# Redesigning a minibinder for a DUF4242 protein

The target was a DUF4242 domain-containing protein from Actinomycetota, and the starting design was a helical minibinder of 63 residues.

Target sequence: MDLYVIFRRSGWGSQAELAAADARSNAEADKRNDTVRKIRSYLLEEPDGRLGTLCLYQATGPEALLEHAEAADLPCDEAVRISAIDIHRPDPELSAI

Starting design: SADERRIRMYEEMLEGLEAELRRLEAKMRNGDEDAQQDYDAALRYYREVQDQLDEALRRIAAQ

Co-folded model of the target and the binder:
């Protein structure tokens, strides 16, 4: 499987909506663990006041990511394959999260 | 405060997960066989967020 970055911009108006969507995302990924695996997500505070996500997934290809998004009723604005990782520092621990 | 924002965030998440659990209950009543698995996964997530909320409340009470 390859690594992908997925943008879901301004998809949700509240934490409540995002939490429900994330539950669907988890459940659908569990059913498809041989083609899609969730790695991490960054929660985005969008300029329009809505919420978005930047997610890292392993997948067999972009088709599997689209099938997962459709099954979980998620936006999928863009999915891009990651060719390399260049780590300058580990992710900080966000105290509020 | 940051603690108060985190508590409000967890409370909003629990609200969303409760709505999702109700939606899945309705699907189970309608004979959707996959809905039980989805419900169990959502309930696990709900419990995790409850634990985070409880921990945050304990931190505030200890201040």

All structures and outcomes here were computed, and none of the estimated effects on binding was tested at the bench.

The binder laid two helices against an alanine-rich helix of the target. From the first, M9, E12, M13, L17 and E20 met the target's Q15, A19, A20 and R24. From the second, D38, A41 and Y45 met the target's D22, A23, A27 and K31. Each mutant was made from the current lead, initially this starting design, and compared with it.

1. The first mutant combined R6K, E12L and Y45W. In the binder, R6 had grazed the target's S95 and A96, E12 had rested on its Q15, and Y45 had lain against its D22 and A23, hydrogen-bonding to D22. The mutant scored far below the current lead. It had no reliable placement on the target, so the loss could not be traced to one replacement.

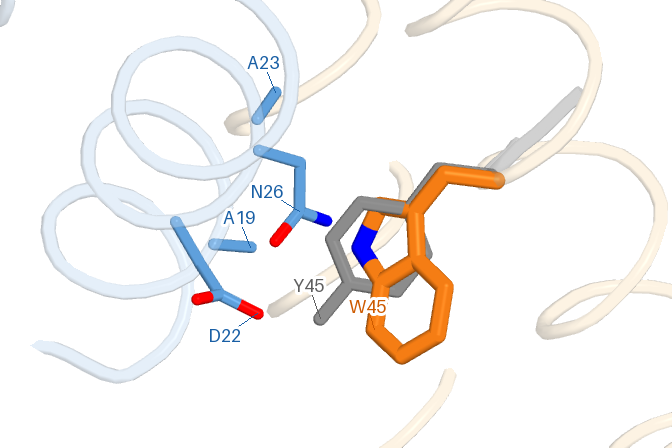
Y45W laid onto the earlier pose near target A19, D22, A23 and N26, with the old side chain gray, the new one orange and target residues blue. Here and below, any dashes link polar atoms that lie close in one sampled model; the text goes by what most predictions agree on, which may be fewer bonds.

2. Y45A alone removed the ring and hydroxyl that had met the target's D22 and A23. This fell far below the current lead, with no dependable bound arrangement. A methyl group was probably too small to cover the surface that the ring had occupied.

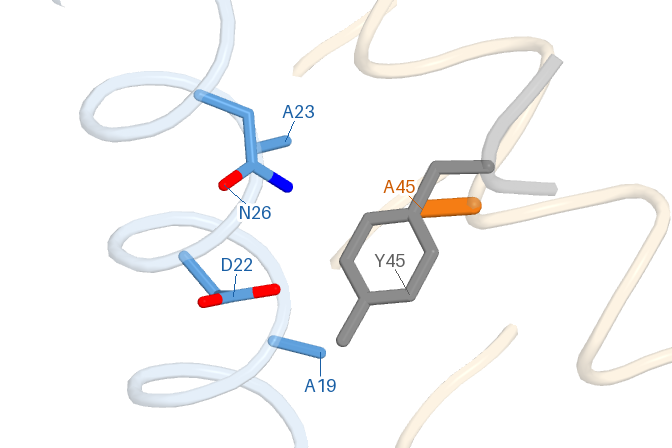
Y45A beside target A19, D22, A23 and N26.

3. E12M put methionine in place of the glutamate lying against the target's Q15. The result was far below the current lead, and the binder's position became uncertain. Glutamate may have suited the polar glutamine better, though that contact alone did not explain so large a drop.

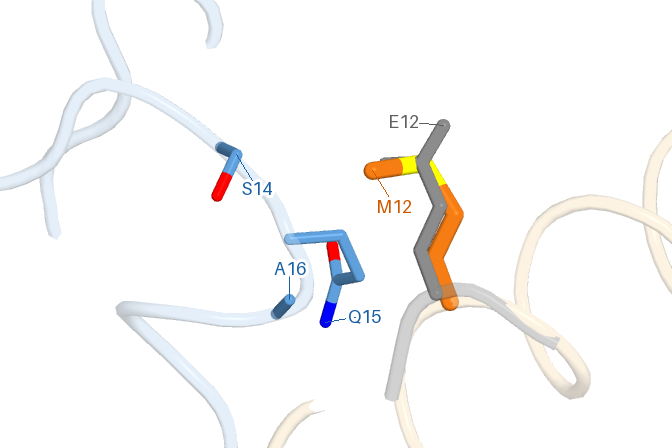
E12M beside target S14, Q15 and A16.

4. L17I, E20L and D34L came together. L17 had touched target A19, E20 had leaned on target A20 and R24, and D34 had just reached target K31. The mutant scored far below the current lead and could not be placed with confidence. Removing two acids near positive target residues may have hurt, as may the branching of isoleucine close to the backbone.

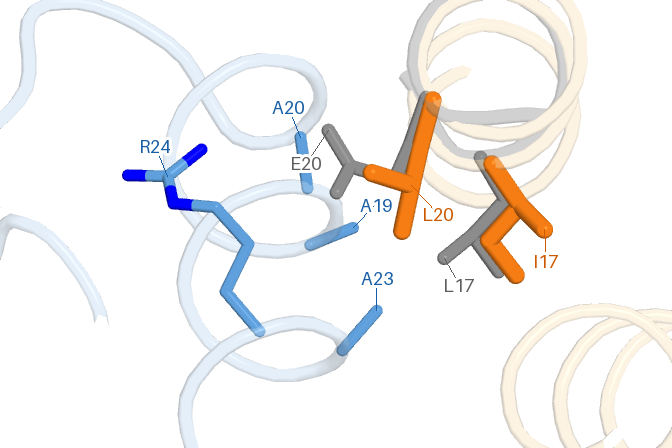
E20L and L17I overlaid on the earlier pose, with target A19, A20, A23 and R24.

5. G16D added a side chain where glycine had skimmed target A16 and A20, while Y45L replaced the ring over target D22 and A23. The pair landed far below the current lead, without a trustworthy pose. Aspartate could have crowded the alanines, or leucine could have been a poor substitute for a flat ring.

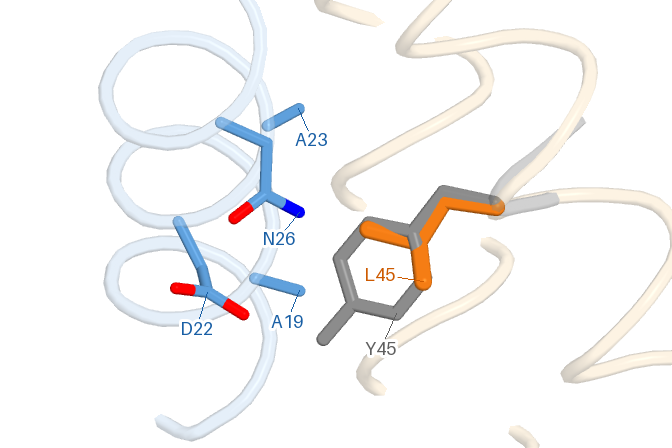
Y45L overlaid on the earlier pose, with target A19, D22, A23 and N26.

6. Next came R6Q, M13F and D38Q. R6 had brushed target S95 and A96, and M13 had sat on target Q15 and A19. D38 had touched target A27 and formed a salt bridge with target K31, close to the target's negative E28. This mutant scored below the current lead. Q6 settled on target S95, F13 added target L18, and Q38 kept only the A27 contact. The binder's D34 took over the salt bridge, and its R23 no longer sat close to the like-charged target R24. These seemingly helpful changes did not explain the decline.

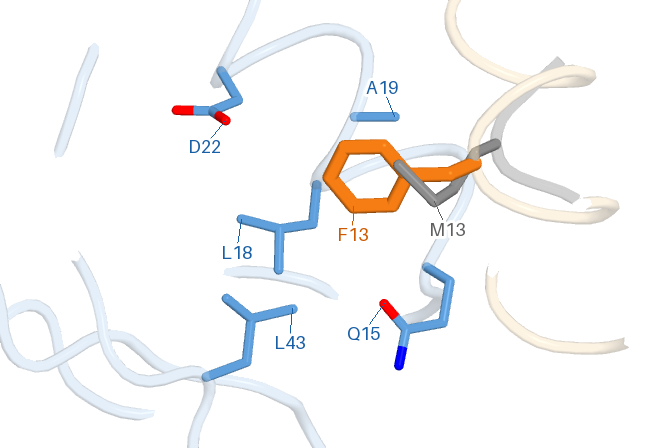
M13F among target Q15, L18, A19, D22 and L43.

7. E12Y and R23F introduced aromatic rings where E12 had contacted target Q15 and R23 had stood near the similarly positive target R24. Together they scored far below the current lead, and no convincing complex emerged. Any relief from charge repulsion was apparently outweighed, perhaps by losing E12, as in mutant 3.

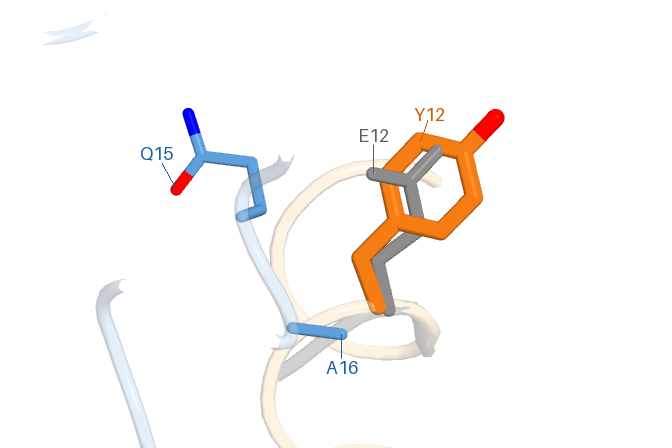
E12Y overlaid on the earlier pose, with target Q15 and A16.

8. M9Q changed a methionine resting on target Q15, and Y45T changed the tyrosine over target D22 and A23. The mutant came in far below the current lead, its placement unresolved. Given the Y45A result, losing the ring was a plausible cause, leaving the effect of M9Q unknown.

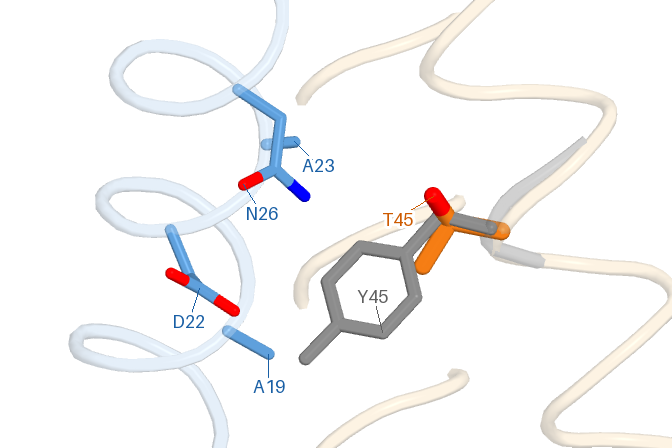
Y45T overlaid on the earlier pose, with target A19, D22, A23 and N26.

9. D38S was paired with E48R. D38 had touched target A27 and bridged to target K31 beside the acidic target E28, whereas E48 had made no lasting contact. This mutant scored above the current lead, and both replacements were carried forward. S38 hydrogen-bonded to target K31, and R48 lightly touched target N26. Serine plausibly kept hold of the lysine without repelling the neighboring glutamate, though neither replacement was tested alone.

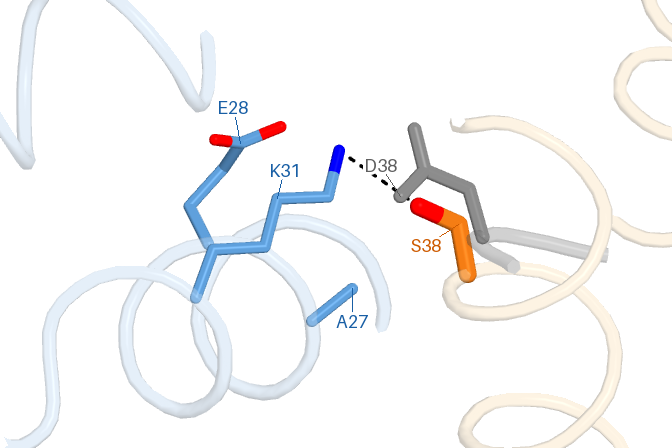
D38S beside target A27, E28 and K31.

10. L17Y, D34G and R48H altered a leucine seated on target A19 and two residues in faint contact with target K31 and N26, respectively. The combination dropped far below the current lead and gave no reliable pose. Tyrosine may have been too bulky for the site, and glycine may have loosened the binder's second helix.

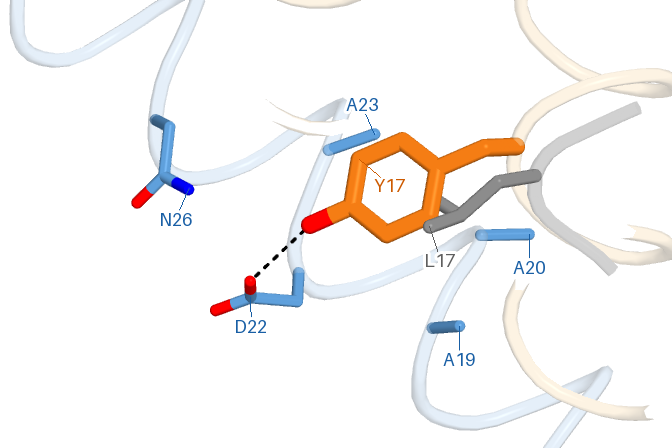
L17Y near target A19, A20, D22, A23 and N26.

11. Another mutant carried M9E, Y10M and R23M. M9 had lain against target Q15, while Y10 and R23 had only grazed target A96 and R24, respectively. It scored far below the current lead. With no credible complex to inspect, the cause stayed open, although a new charge at position 9 could have disrupted methionine's packing role.

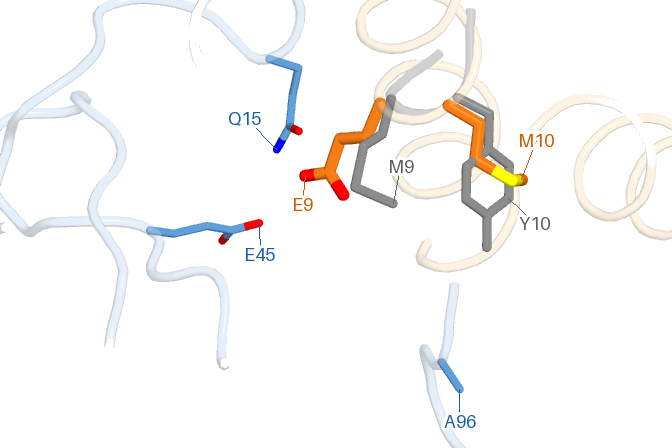
M9E and Y10M overlaid on the earlier pose, with target Q15, E45 and A96.

12. E12F, L17P and A42I replaced residues that had, in turn, pressed on target Q15, rested on target A19 and brushed target A23. The outcome was far below the current lead, with the binding geometry uncertain. Proline lacks the backbone NH that a helix uses for hydrogen bonding, making it a likely culprit alongside the loss of E12.

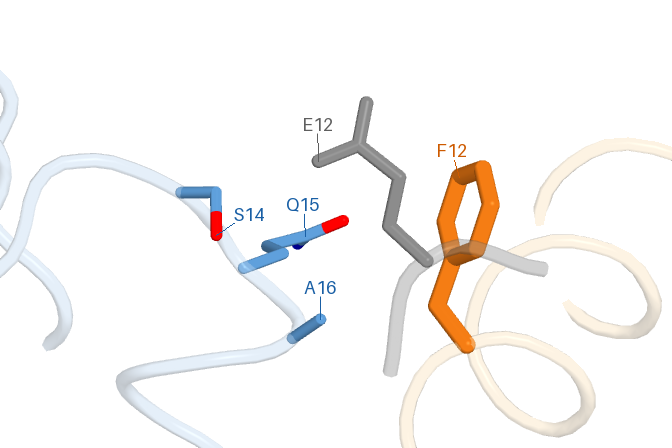
E12F beside target S14, Q15 and A16.

13. A41S added a hydroxyl to an alanine that, in the current lead, only just reached target D30. It scored above that design and was kept. S41 nestled against target A27 and hydrogen-bonded to target D30. The gain belonged to this replacement alone, probably because serine offered the acid a partner while remaining small enough to fit.

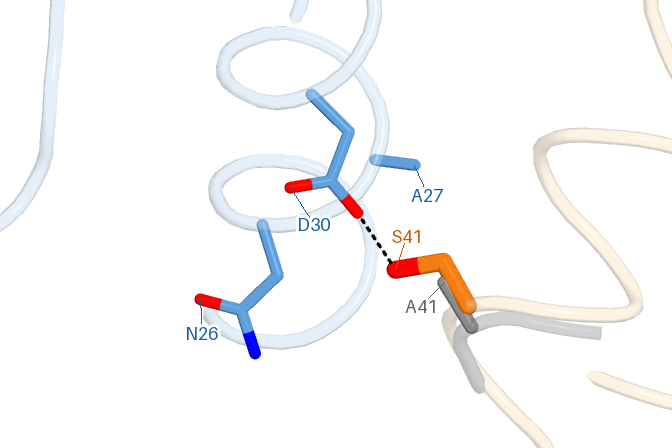
A41S beside target N26, A27 and D30.

14. E20Q and R44S each removed a charge. E20 had lain along target A20 and R24, and R44 had formed a salt bridge with target D30. The mutant fell far below the current lead and had no well-defined position. Lost charge pairing was a reasonable explanation, at either site or both.

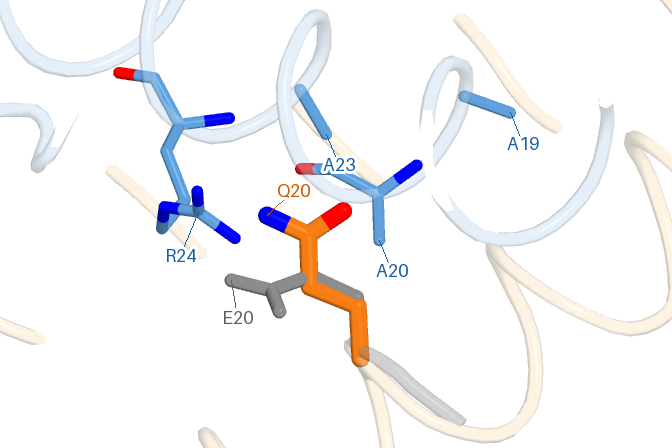
E20Q overlaid on the earlier pose, with target A19, A20, A23 and R24.

15. Y45F took the hydroxyl off the ring that covered target D22 and A23 and hydrogen-bonded to D22, while I60V shortened a residue with no persistent target contact. The mutant scored about level with the current lead and was not kept. F45 touched target A19, D22, A23 and I97, and the binder's M13 lost contact with target Q15. Set beside Y45A, this suggested that the ring mattered more than its hydrogen bond.

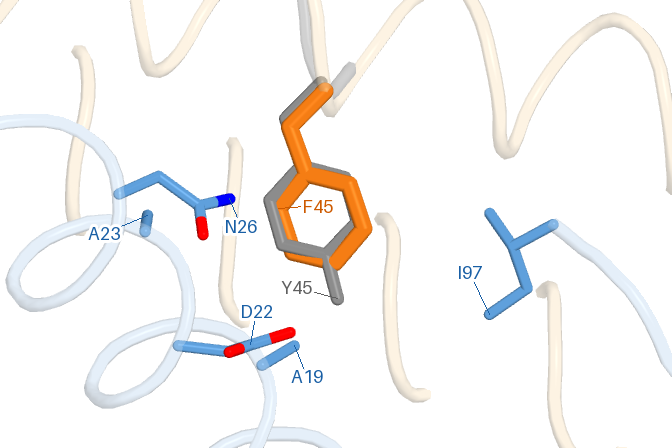
Y45F among target A19, D22, A23, N26 and I97.

16. Q37A and A42T were combined with Y45F. Q37 had leaned on target K31, A42 had skimmed target A23, and Y45 had held its contacts with target D22 and A23. This mutant rose above the current lead, and all three replacements were kept. A37 retained only a light touch on target K31, T42 sat against target A23, and F45 met target D22, A23 and I97. The binder's R48 also reached target I97, while its M13 again left target Q15. Since Y45F had brought no gain alongside I60V, fuller packing by T42 may have helped, but Q37A or a joint effect could not be excluded.

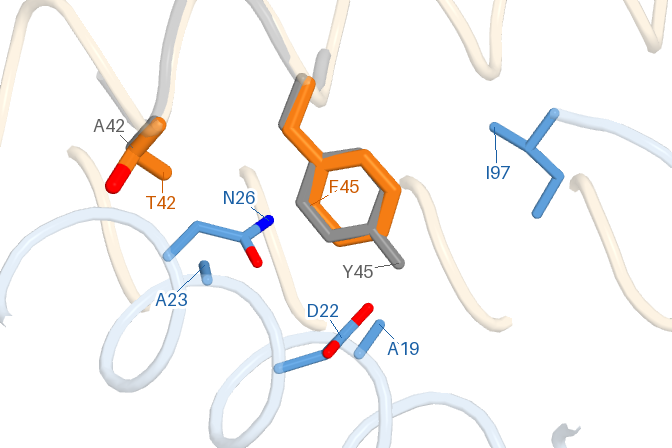
Y45F and A42T near target A19, D22, A23, N26 and I97.

Mutant 16 was the best design overall. It carried Q37A, D38S, A41S, A42T, Y45F and E48R, scored far above the starting design, and had a confidently predicted interface.

Final design: SADERRIRMYEEMLEGLEAELRRLEAKMRNGDEDAQASYDSTLRFYRRVQDQLDEALRRIAAQ

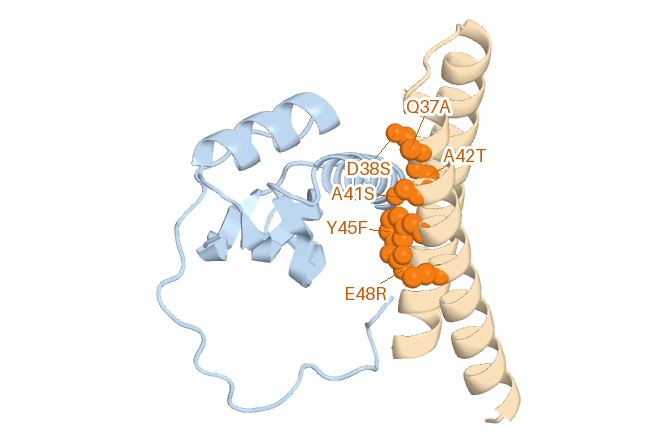
The whole final complex, with the target pale blue, the binder pale orange and side chains that differ from the start as orange spheres.

Taken together, the predictions favored a six-membered aromatic ring, tyrosine or phenylalanine, at binder position 45 over the target's D22 and A23. Along the same binder helix, they favored small hydroxyl-bearing residues: S41 bonding to target D30 and, as parts of combined changes, S38 bonding to target K31 and T42 against target A23. The binder's R44 paired with target D30, and its Y10, M13, F45, R48 and Q52 gathered around I97 in the target's tail.

On the first helix, the predictions favored the original residues: M9 and E12 at target Q15, M13 and L17 at target A19, E20 at target R24, and R5 in a salt bridge with target E45. The clearest things to avoid were alanine at binder position 45 and methionine at 12. Mutants with other hydrophobic residues at 12, tryptophan, leucine or threonine at 45, a replaced L17, or neutral residues at 20 or 44 also fared poorly, though always in company with other replacements.